A minibinder for a DUF309 protein, mutant by mutant

An arginine on one of the target's helices offers a binder two kinds of chemistry: a charged tip for pairing and a long hydrocarbon stem for packing. The target is a DUF309 domain-containing protein from Nitrososphaerota, and the binder is a helical minibinder of 63 residues. Every structure and outcome here is a computational prediction, and none comes from an assay.

Target sequence: MERYMLHLKNTRYGPENSREVVYKARDLASDMNASIRVARIAKKFVELDVSVEKDDLDKLIEKLSPIGPIDNIRHVFEEEIDKEKGITDGIFYFNNERFWESHEAFEGVWKKCFGREKEVVQGIILMAVAFAHAQKDELSIGIGMLRRVLEKLGTSPSTYHSIDVDMIRTKAIEMQQENKLTTFEI

Starting binder sequence: MSEEDRQLALAHLRSYLNDVEQEPEPAQRARLRFYWVLDLGDDNAAEIDRLIDEVIEERKRAQ

Predicted structure:
């Protein structure tokens, strides 16, 4: 079995539907040897984290069509990537509301960091983790992560590569005060 | 660790373990442990291990 992130176009679901969508997907694929782990709901897509035989992927996508038409497919596998690619990918995923994938890319960066840099990257990871929780109807966990974000980011540096870390601090403080999560781009 | 941190860790661990359909493999457990030990510090390693065990036992009882 291979692991895939399926992004189905979303015209009807909010994060509150995450469990409903998982159960619907499992029912639609009940005659297949497929594992459907979680649904993360973004504005423009439903993300399904699935495992299925490579040769059965197209059949699975067809069976899931009542949830939405396929928009994007990513084959998930472990690979060693350099830090610069990890940062680039982490930003791309973050800015496309693919927060689970963003945190995975930044974890690859984090493994290559030491000292203060490692803490800064961890704060960025926790920001993505907060949004990923919100996408599966776990807002309280996501809001709780904001305190951890701010503790790891501290007061410096103001930037990390192309990432405006001061803006992340500002957004985290605002979201904590408002008791809600609102996505933004880094 | 503070009670607030403890409750956040438990909520995260429950969320993560509910996403896996089986008991976590040793590597998955080690990743969870490493994540929280790194965030909260080595002094909390034993408590983090107890929290992970607690959540795994909760899942077994619910099944």
């Amino acid at each position: 079995m291979e692991r895939y992130m399926l992004h189905l176009k979303n015209t009807r679901y909010g994060p509150e539907n995450s469990r409903e969508v998982v159960y619907k997907a499992r029912d639609l694929a009940s005659d297949m040897n497929a594992s459907i782990r979680v649904a993360r709901i973004a504005k423009k897509f439903v993300e399904l984290d699935v495992s299925v035989e490579k040769d059965d992927l197209d059949k699975l996508i067809e069976k899931l069509s009542p949830i939405g038409p396929i928009d994007n497919i990513r084959h998930v596998f472990e690979e060693e990537i350099d830090k610069e690619k990890g940062i680039t990918d982490g930003i791309f995923y973050f800015n496309n509301e693919r927060f689970w994938e963003s945190h995975e890319a930044f974890e690859g960066v984090w493994k290559k960091c030491f000292g203060r840099e490692k803490e800064v990257v961890q704060g960025i990871i926790l920001m993505a983790v907060a949004f990923a929780h919100a996408q599966k109807d776990e807002l309280s966990i996501g809001i709780g992560m904001l305190r951890r974000v701010l503790e790891k980011l501290g007061t410096s540096p103001s930037t990390y590569h192309s990432i405006d870390v001061d803006m992340i601090r500002t957004k985290a403080i605002e979201m904590q005060q408002e008791n809600k999560l609102t996505t933004f781009e880094i | 660790m503070s009670e607030e941190d403890r409750q956040l860790a438990l909520a995260h661990l429950r969320s993560y373990l509910n996403d896996v359909e089986q008991e976590p493999e040793p590597a998955q457990r080690a990743r969870l442990r490493f994540y929280w030990v790194l965030d909260l510090g080595d002094d909390n390693a034993a408590e983090i291990d107890r929290l992970i065990d607690e959540v795994i036992e909760e899942r077994k009882r619910a099944q």

That arginine is the target's Arg148. Each mutant is made from, and compared with, the best design so far, called the parent sequence.

The first mutant, L8W with D39E, is classed as strongly affinity-reducing in the prediction. In the parent sequence, Leu8 on the binder's first helix nestles against the target's Ile141, Gly144, Met145 and Arg148. Binder Asp39, on the second helix, forms a salt bridge with target Arg148 and backbone hydrogen bonds to Arg148 and Lys152. The mutant cannot be placed reliably on the target. Tryptophan may be too bulky, or glutamate may misplace the charge, but their effects cannot be separated.

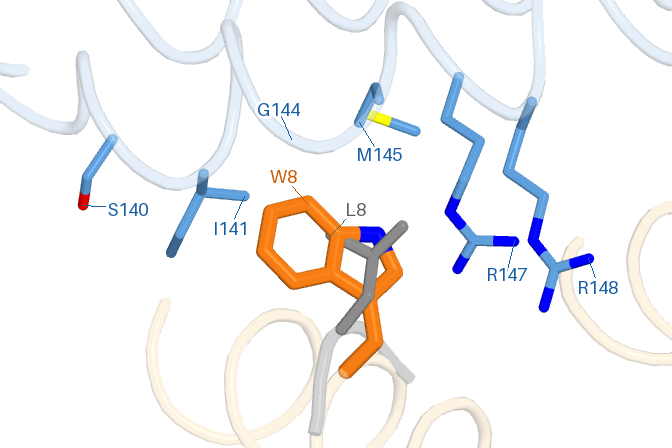
L8W near target Ile141, Gly144, Met145 and Arg148, with the old side chain gray, the new one orange and the target's residues blue. Dashes in these pictures mark polar contacts in a single prediction; only those that persist from model to model count as bonds in the text.

D19L brings a steep predicted decline in affinity from the parent sequence. Asp19, on the binder's first helix, touches target Val38 and pairs with the positive charge of target Lys136. With leucine, no dependable binding arrangement emerges. A hydrophobic side chain could suit the valine, but it offers the lysine nothing, which may explain the loss.

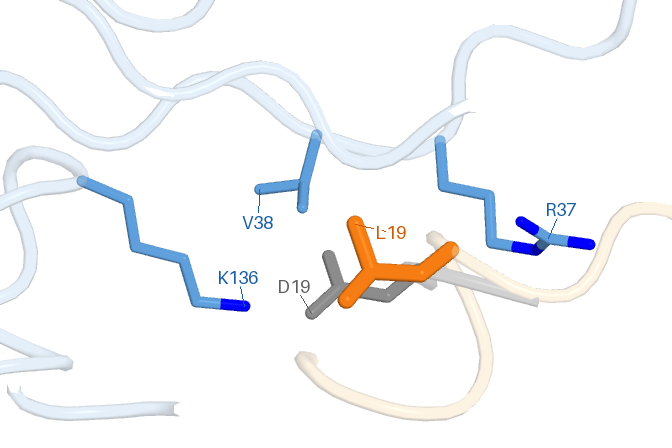
D19L beside target Arg37, Val38 and Lys136.

For L8M, the computed binding verdict is highly unfavorable. Methionine keeps the hydrophobic character of binder Leu8, yet the complex becomes too uncertain to assign new contacts. The surface around target Gly144 may need leucine's compact, branched shape more than a flexible chain of similar size.

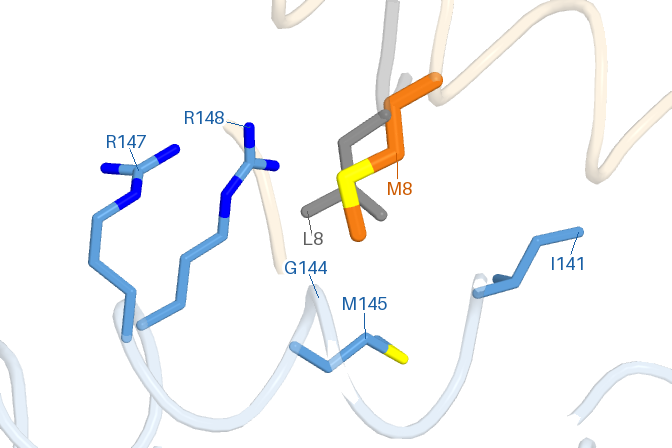
L8M among target Ile141, Gly144, Met145 and Arg148.

D19E is predicted to impair binding. The binder's new glutamate keeps both the contact with target Val38 and the salt bridge to Lys136, while binder Leu8 loses its packing against target Arg148. The extra methylene may nudge the first helix out of position. The penalty is smaller than with leucine, suggesting that charge and length both matter.

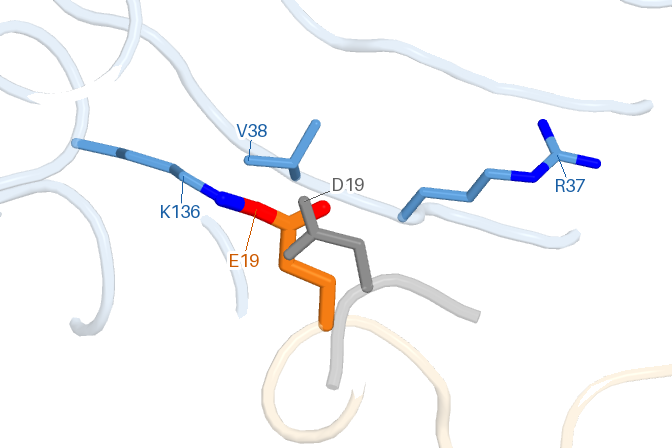
D19E beside target Arg37, Val38 and Lys136.

Introducing A11I and D19E into the binder sharply decreases its modelled affinity. Ala11, on the first helix, rests against target Ile141 in the parent sequence, and the mutant has no trustworthy placement. Since D19E alone costs less, isoleucine appears to add harm, perhaps by crowding a space suited to a methyl group.

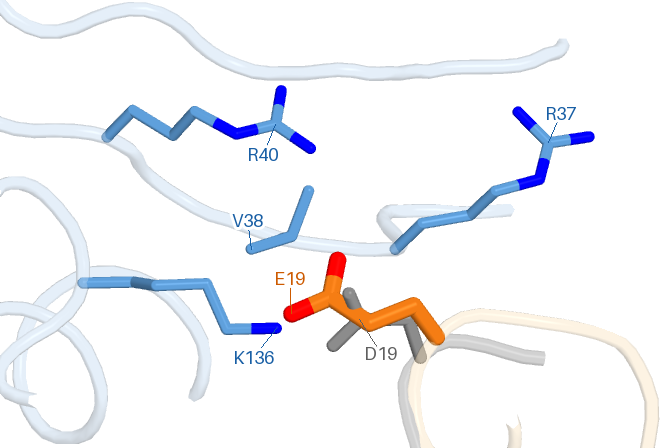
D19E near target Val38, Arg40 and Lys136, with the mutant laid onto the earlier design's pose.

L8Y with E21N is flagged as likely to bind far more loosely than the parent sequence, as computed. Besides replacing Leu8 in its hydrophobic patch, it removes the charge with which Glu21, in the binder's loop, pairs with target Arg26. No clear bound structure results. An oversized ring and a missing salt bridge are both plausible causes.

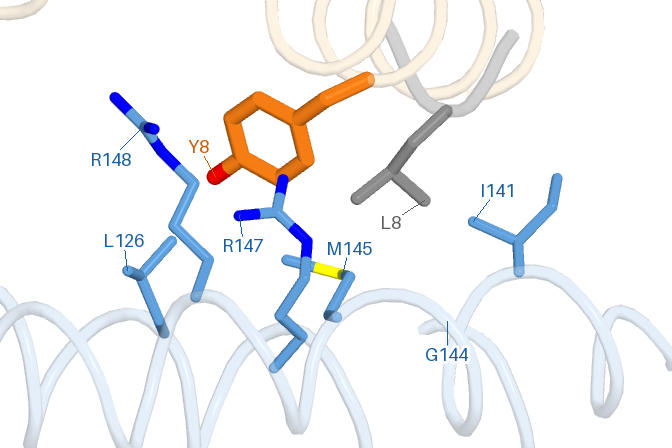
L8Y among target Leu126, Ile141, Met145 and Arg148.

The mutant D39Y is classed as affinity-reducing in the prediction. Binder Tyr39 packs against target Leu126, Met145 and Arg148 and keeps the backbone hydrogen bond to Arg148, but the salt bridge and the bond to Lys152 disappear. Elsewhere, binder Phe34 gains contact with target Glu107, while binder Leu8 parts from Arg148. The added packing apparently does not repay these losses.

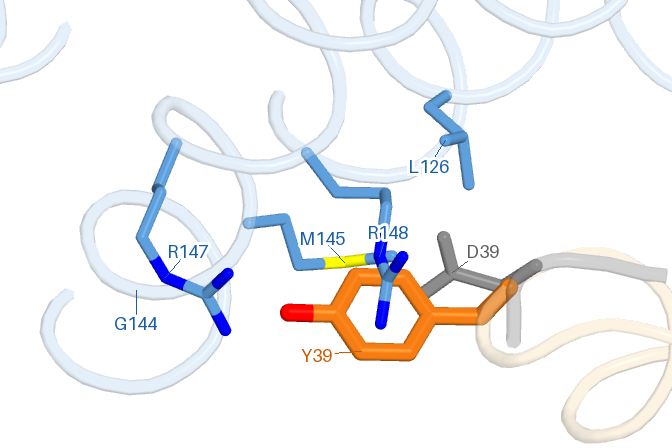
D39Y near target Leu126, Met145 and Arg148, with the old binder laid onto the new pose.

L40F with D42P brings a predicted improvement in affinity over the parent sequence. Leu40, on the binder's second helix, only grazes target Arg148, whereas phenylalanine lies against Met145 and Arg148 and makes a backbone hydrogen bond to the arginine. Binder position 42, in a loop, has no persistent target contact before or after.

The binder also shifts. Its His12 gains a hydrogen bond to target His133 and packing against Ile141, and its Tyr16 meets target Trp100. In exchange, binder Glu4 lets go of target Arg147, and binder Asp5 loses its salt bridge to Arg148. The ring may fill spare room and proline may stiffen the loop, but neither can be credited alone. Both mutations are carried forward.

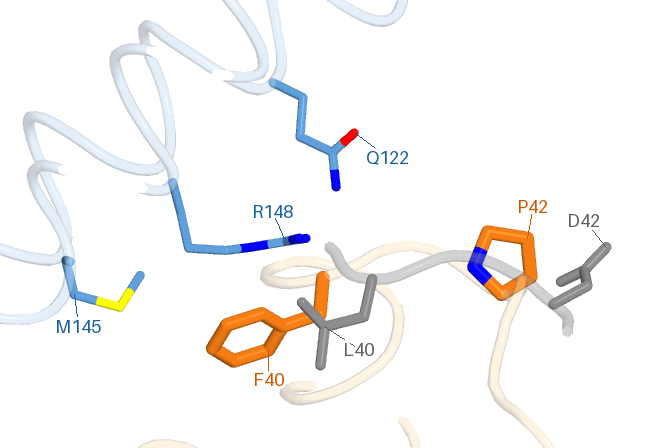
L40F and D42P with target Gln122, Met145 and Arg148, the old binder laid onto the new pose.

For F34H, the computed binding verdict is favorable. In the current parent sequence, Phe34 on the second helix leans against target Glu107, and histidine makes a hydrogen bond to that residue instead. A ring that can donate a hydrogen bond is probably a better neighbor for a carboxylate than a nonpolar one. F34H joins the parent sequence.

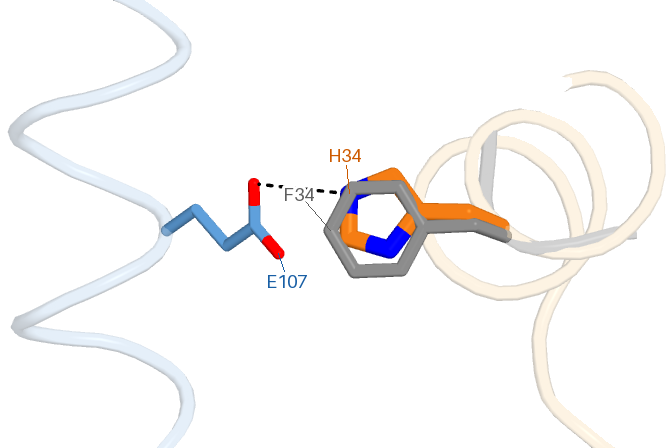
F34H beside target Glu107.

A11L with R31D is predicted to impair binding severely. Arg31, on the binder's second helix, now sits near the like charges of target Arg3 and Arg37, so an acid looks reasonable there. Yet the mutant finds no convincing fit. Leucine may crowd target Ile141 where binder Ala11 fits, as suspected for isoleucine, although the charge reversal could also contribute.

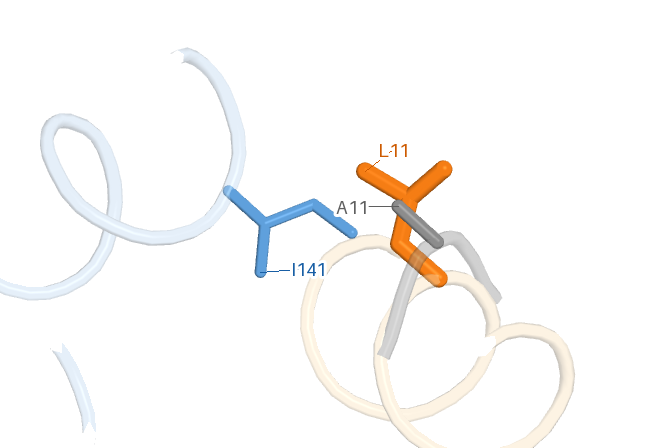
A11L beside target Ile141.

Introducing E21R and R31A into the binder greatly decreases its expected affinity. Binder Glu21 forms salt bridges with target Arg19 and Arg26, and arginine replaces these with a like charge next to Arg26. Binder Ala31 removes the positive charge near target Arg3 and Arg37 but makes no lasting contact. Binder Leu8 gains packing against target Met145, while binder Asp39 loses it against Leu126. Repulsion at position 21 is the likeliest cause, though it is not isolated.

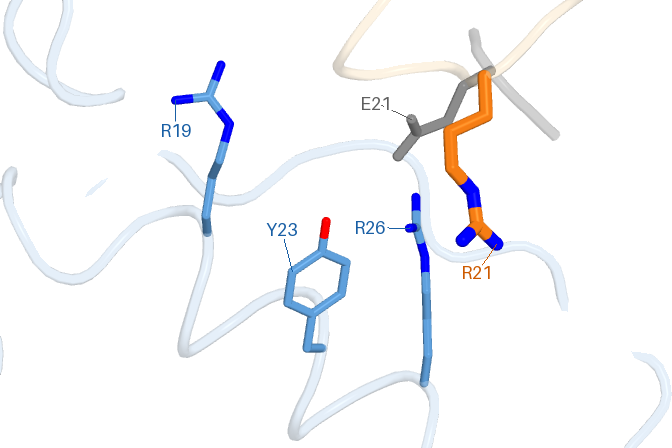
E21R near target Arg19, Tyr23 and Arg26.

D19R with F40W is flagged in the prediction as far looser than the parent sequence. Binder Asp19 pairs with target Lys136 and binder Phe40 rests on Arg148 beforehand, but the mutant's contacts cannot be read reliably. Putting arginine opposite a lysine plausibly turns attraction into repulsion. This pair alone does not reveal what the tryptophan does.

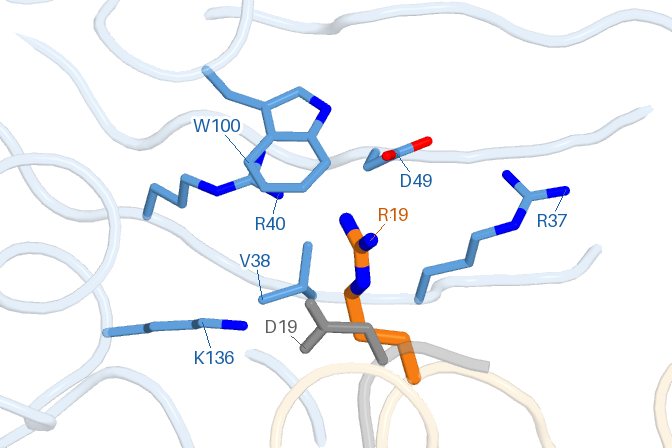
D19R near target Arg37, Val38, Arg40 and Lys136.

The mutant S15V is classed as strongly affinity-reducing in the model. Ser15, on the binder's first helix, hydrogen-bonds to target Lys136 and Glu138. With valine, the binder has no well-defined position on the target. The likely reason is that valine lacks the hydroxyl and brings branched, nonpolar bulk into a polar spot.

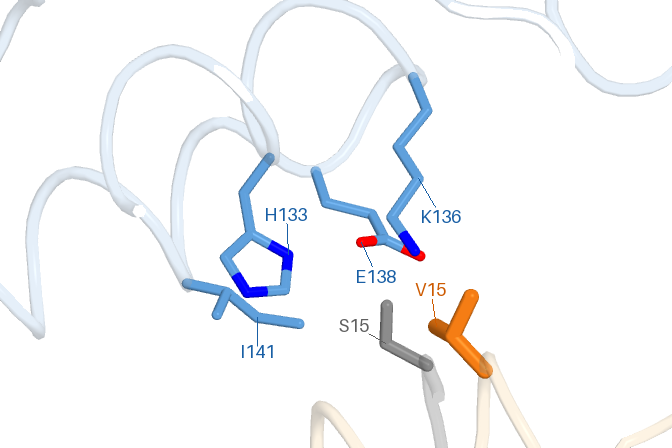
S15V near target His133, Lys136 and Glu138, with the mutant laid onto the earlier design's pose.

W36A brings a predicted improvement in affinity over the parent sequence. Trp36, on the binder's second helix, touches target Met145 in the starting design but has no consistent target contact by this stage, and neither does alanine. Elsewhere, binder Leu8 gains packing against Met145 and binder His34 against Glu107. The benefit seems indirect, perhaps because removing the large ring lets the helices settle. W36A is carried forward.

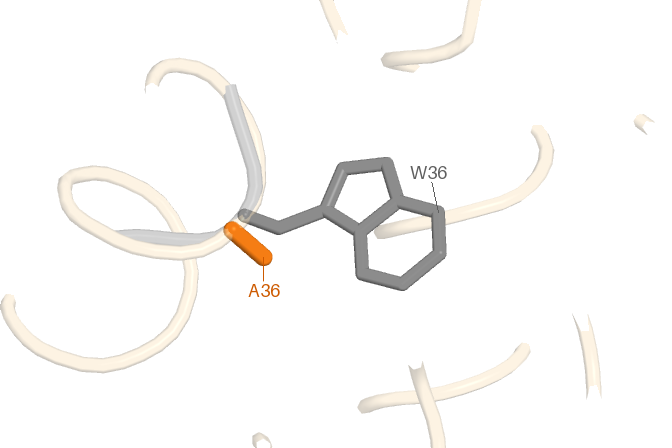
W36A, with no target residue close enough to be drawn.

For E4Q, the computed binding verdict is neutral. Glu4, on the binder's first helix, is again packed against target Arg147 and salt-bridged to it in this parent sequence. Glutamine keeps the packing and substitutes a hydrogen bond, so the charge appears dispensable here. The parent sequence keeps Glu4.

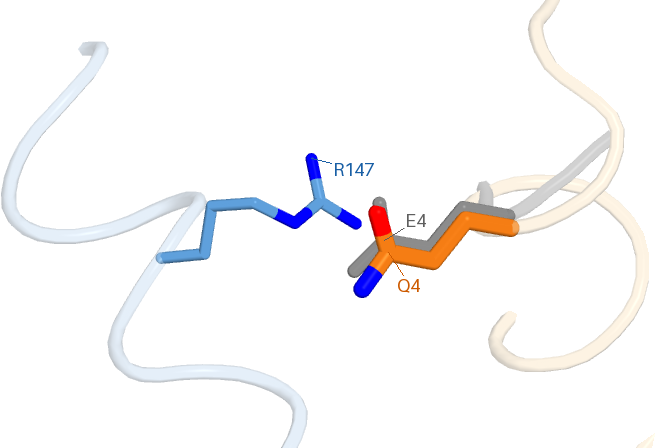
E4Q beside target Arg147.

F40P is predicted to impair binding. Where binder Phe40 covers target Met145 and Arg148, proline only brushes the arginine. Binder His34 loses its hold on target Glu107, binder Asp39 trades its backbone hydrogen bond to Arg148 for a salt bridge, and binder Val37 gains contact with target Trp110. Losing the ring probably matters, and proline may also distort the helix.

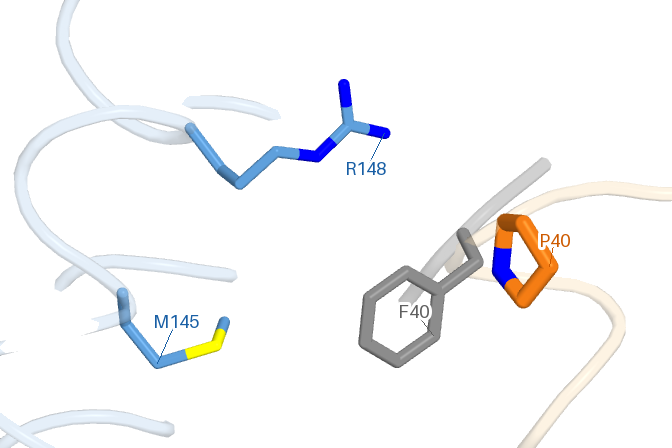
F40P beside target Met145 and Arg148.

Introducing F40W into the binder leaves its predicted affinity about unchanged. Tryptophan covers target Met145 and Arg148 as phenylalanine does, although binder His12 loses its hydrogen bond and packing with target His133. Either ring seems acceptable, which points to D19R as the main problem in the earlier pair, though that parent sequence still had Trp36. Phe40 stays.

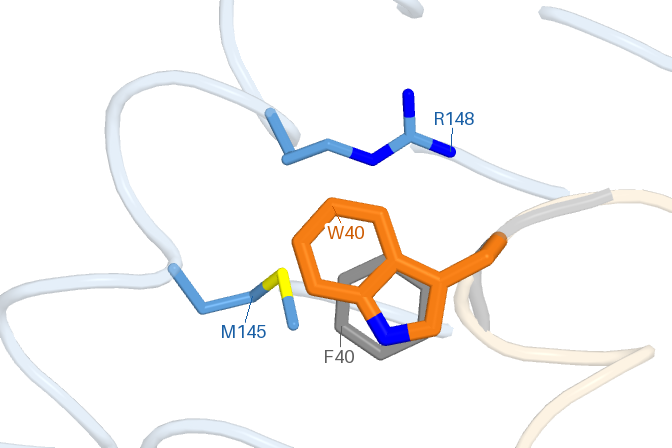
F40W beside target Met145 and Arg148.

The best design overall carries F34H, W36A, L40F and D42P. It is predicted to bind far better than the start, and its interface is modelled with confidence.

Final binder sequence: MSEEDRQLALAHLRSYLNDVEQEPEPAQRARLRHYAVLDFGPDNAAEIDRLIDEVIEERKRAQ

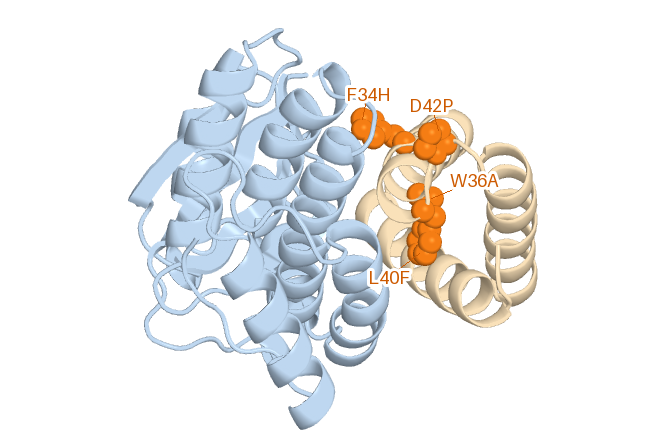
The final complex, with the target pale blue, the binder pale orange and the side chains that differ from the start as orange spheres.

On the binder's first helix, the predictions favor closely fitted side chains: leucine at 8 against target Gly144 and Met145, alanine at 11 against Ile141, serine at 15 for Lys136 and Glu138, and the shorter acid, aspartate, at 19 for Lys136. Position 4 accepts glutamate or glutamine opposite target Arg147. Binder His12 and Tyr16 add contacts around target His133 and Trp100, though neither is varied here.

Beyond that helix, the predictions favor an acid at binder position 21 facing target Arg26, histidine at 34 for Glu107, aspartate at 39 beside Arg148, and an aromatic ring at 40 over Met145 and Arg148. Alanine is preferred to tryptophan at 36, while the separate value of Pro42 is unknown. The changes to avoid in the binder are larger or more flexible residues at 8, added bulk at 11, nonpolar replacements at 15 and 19, proline at 40, and positive charges at 19 or 21, where the target already presents its own.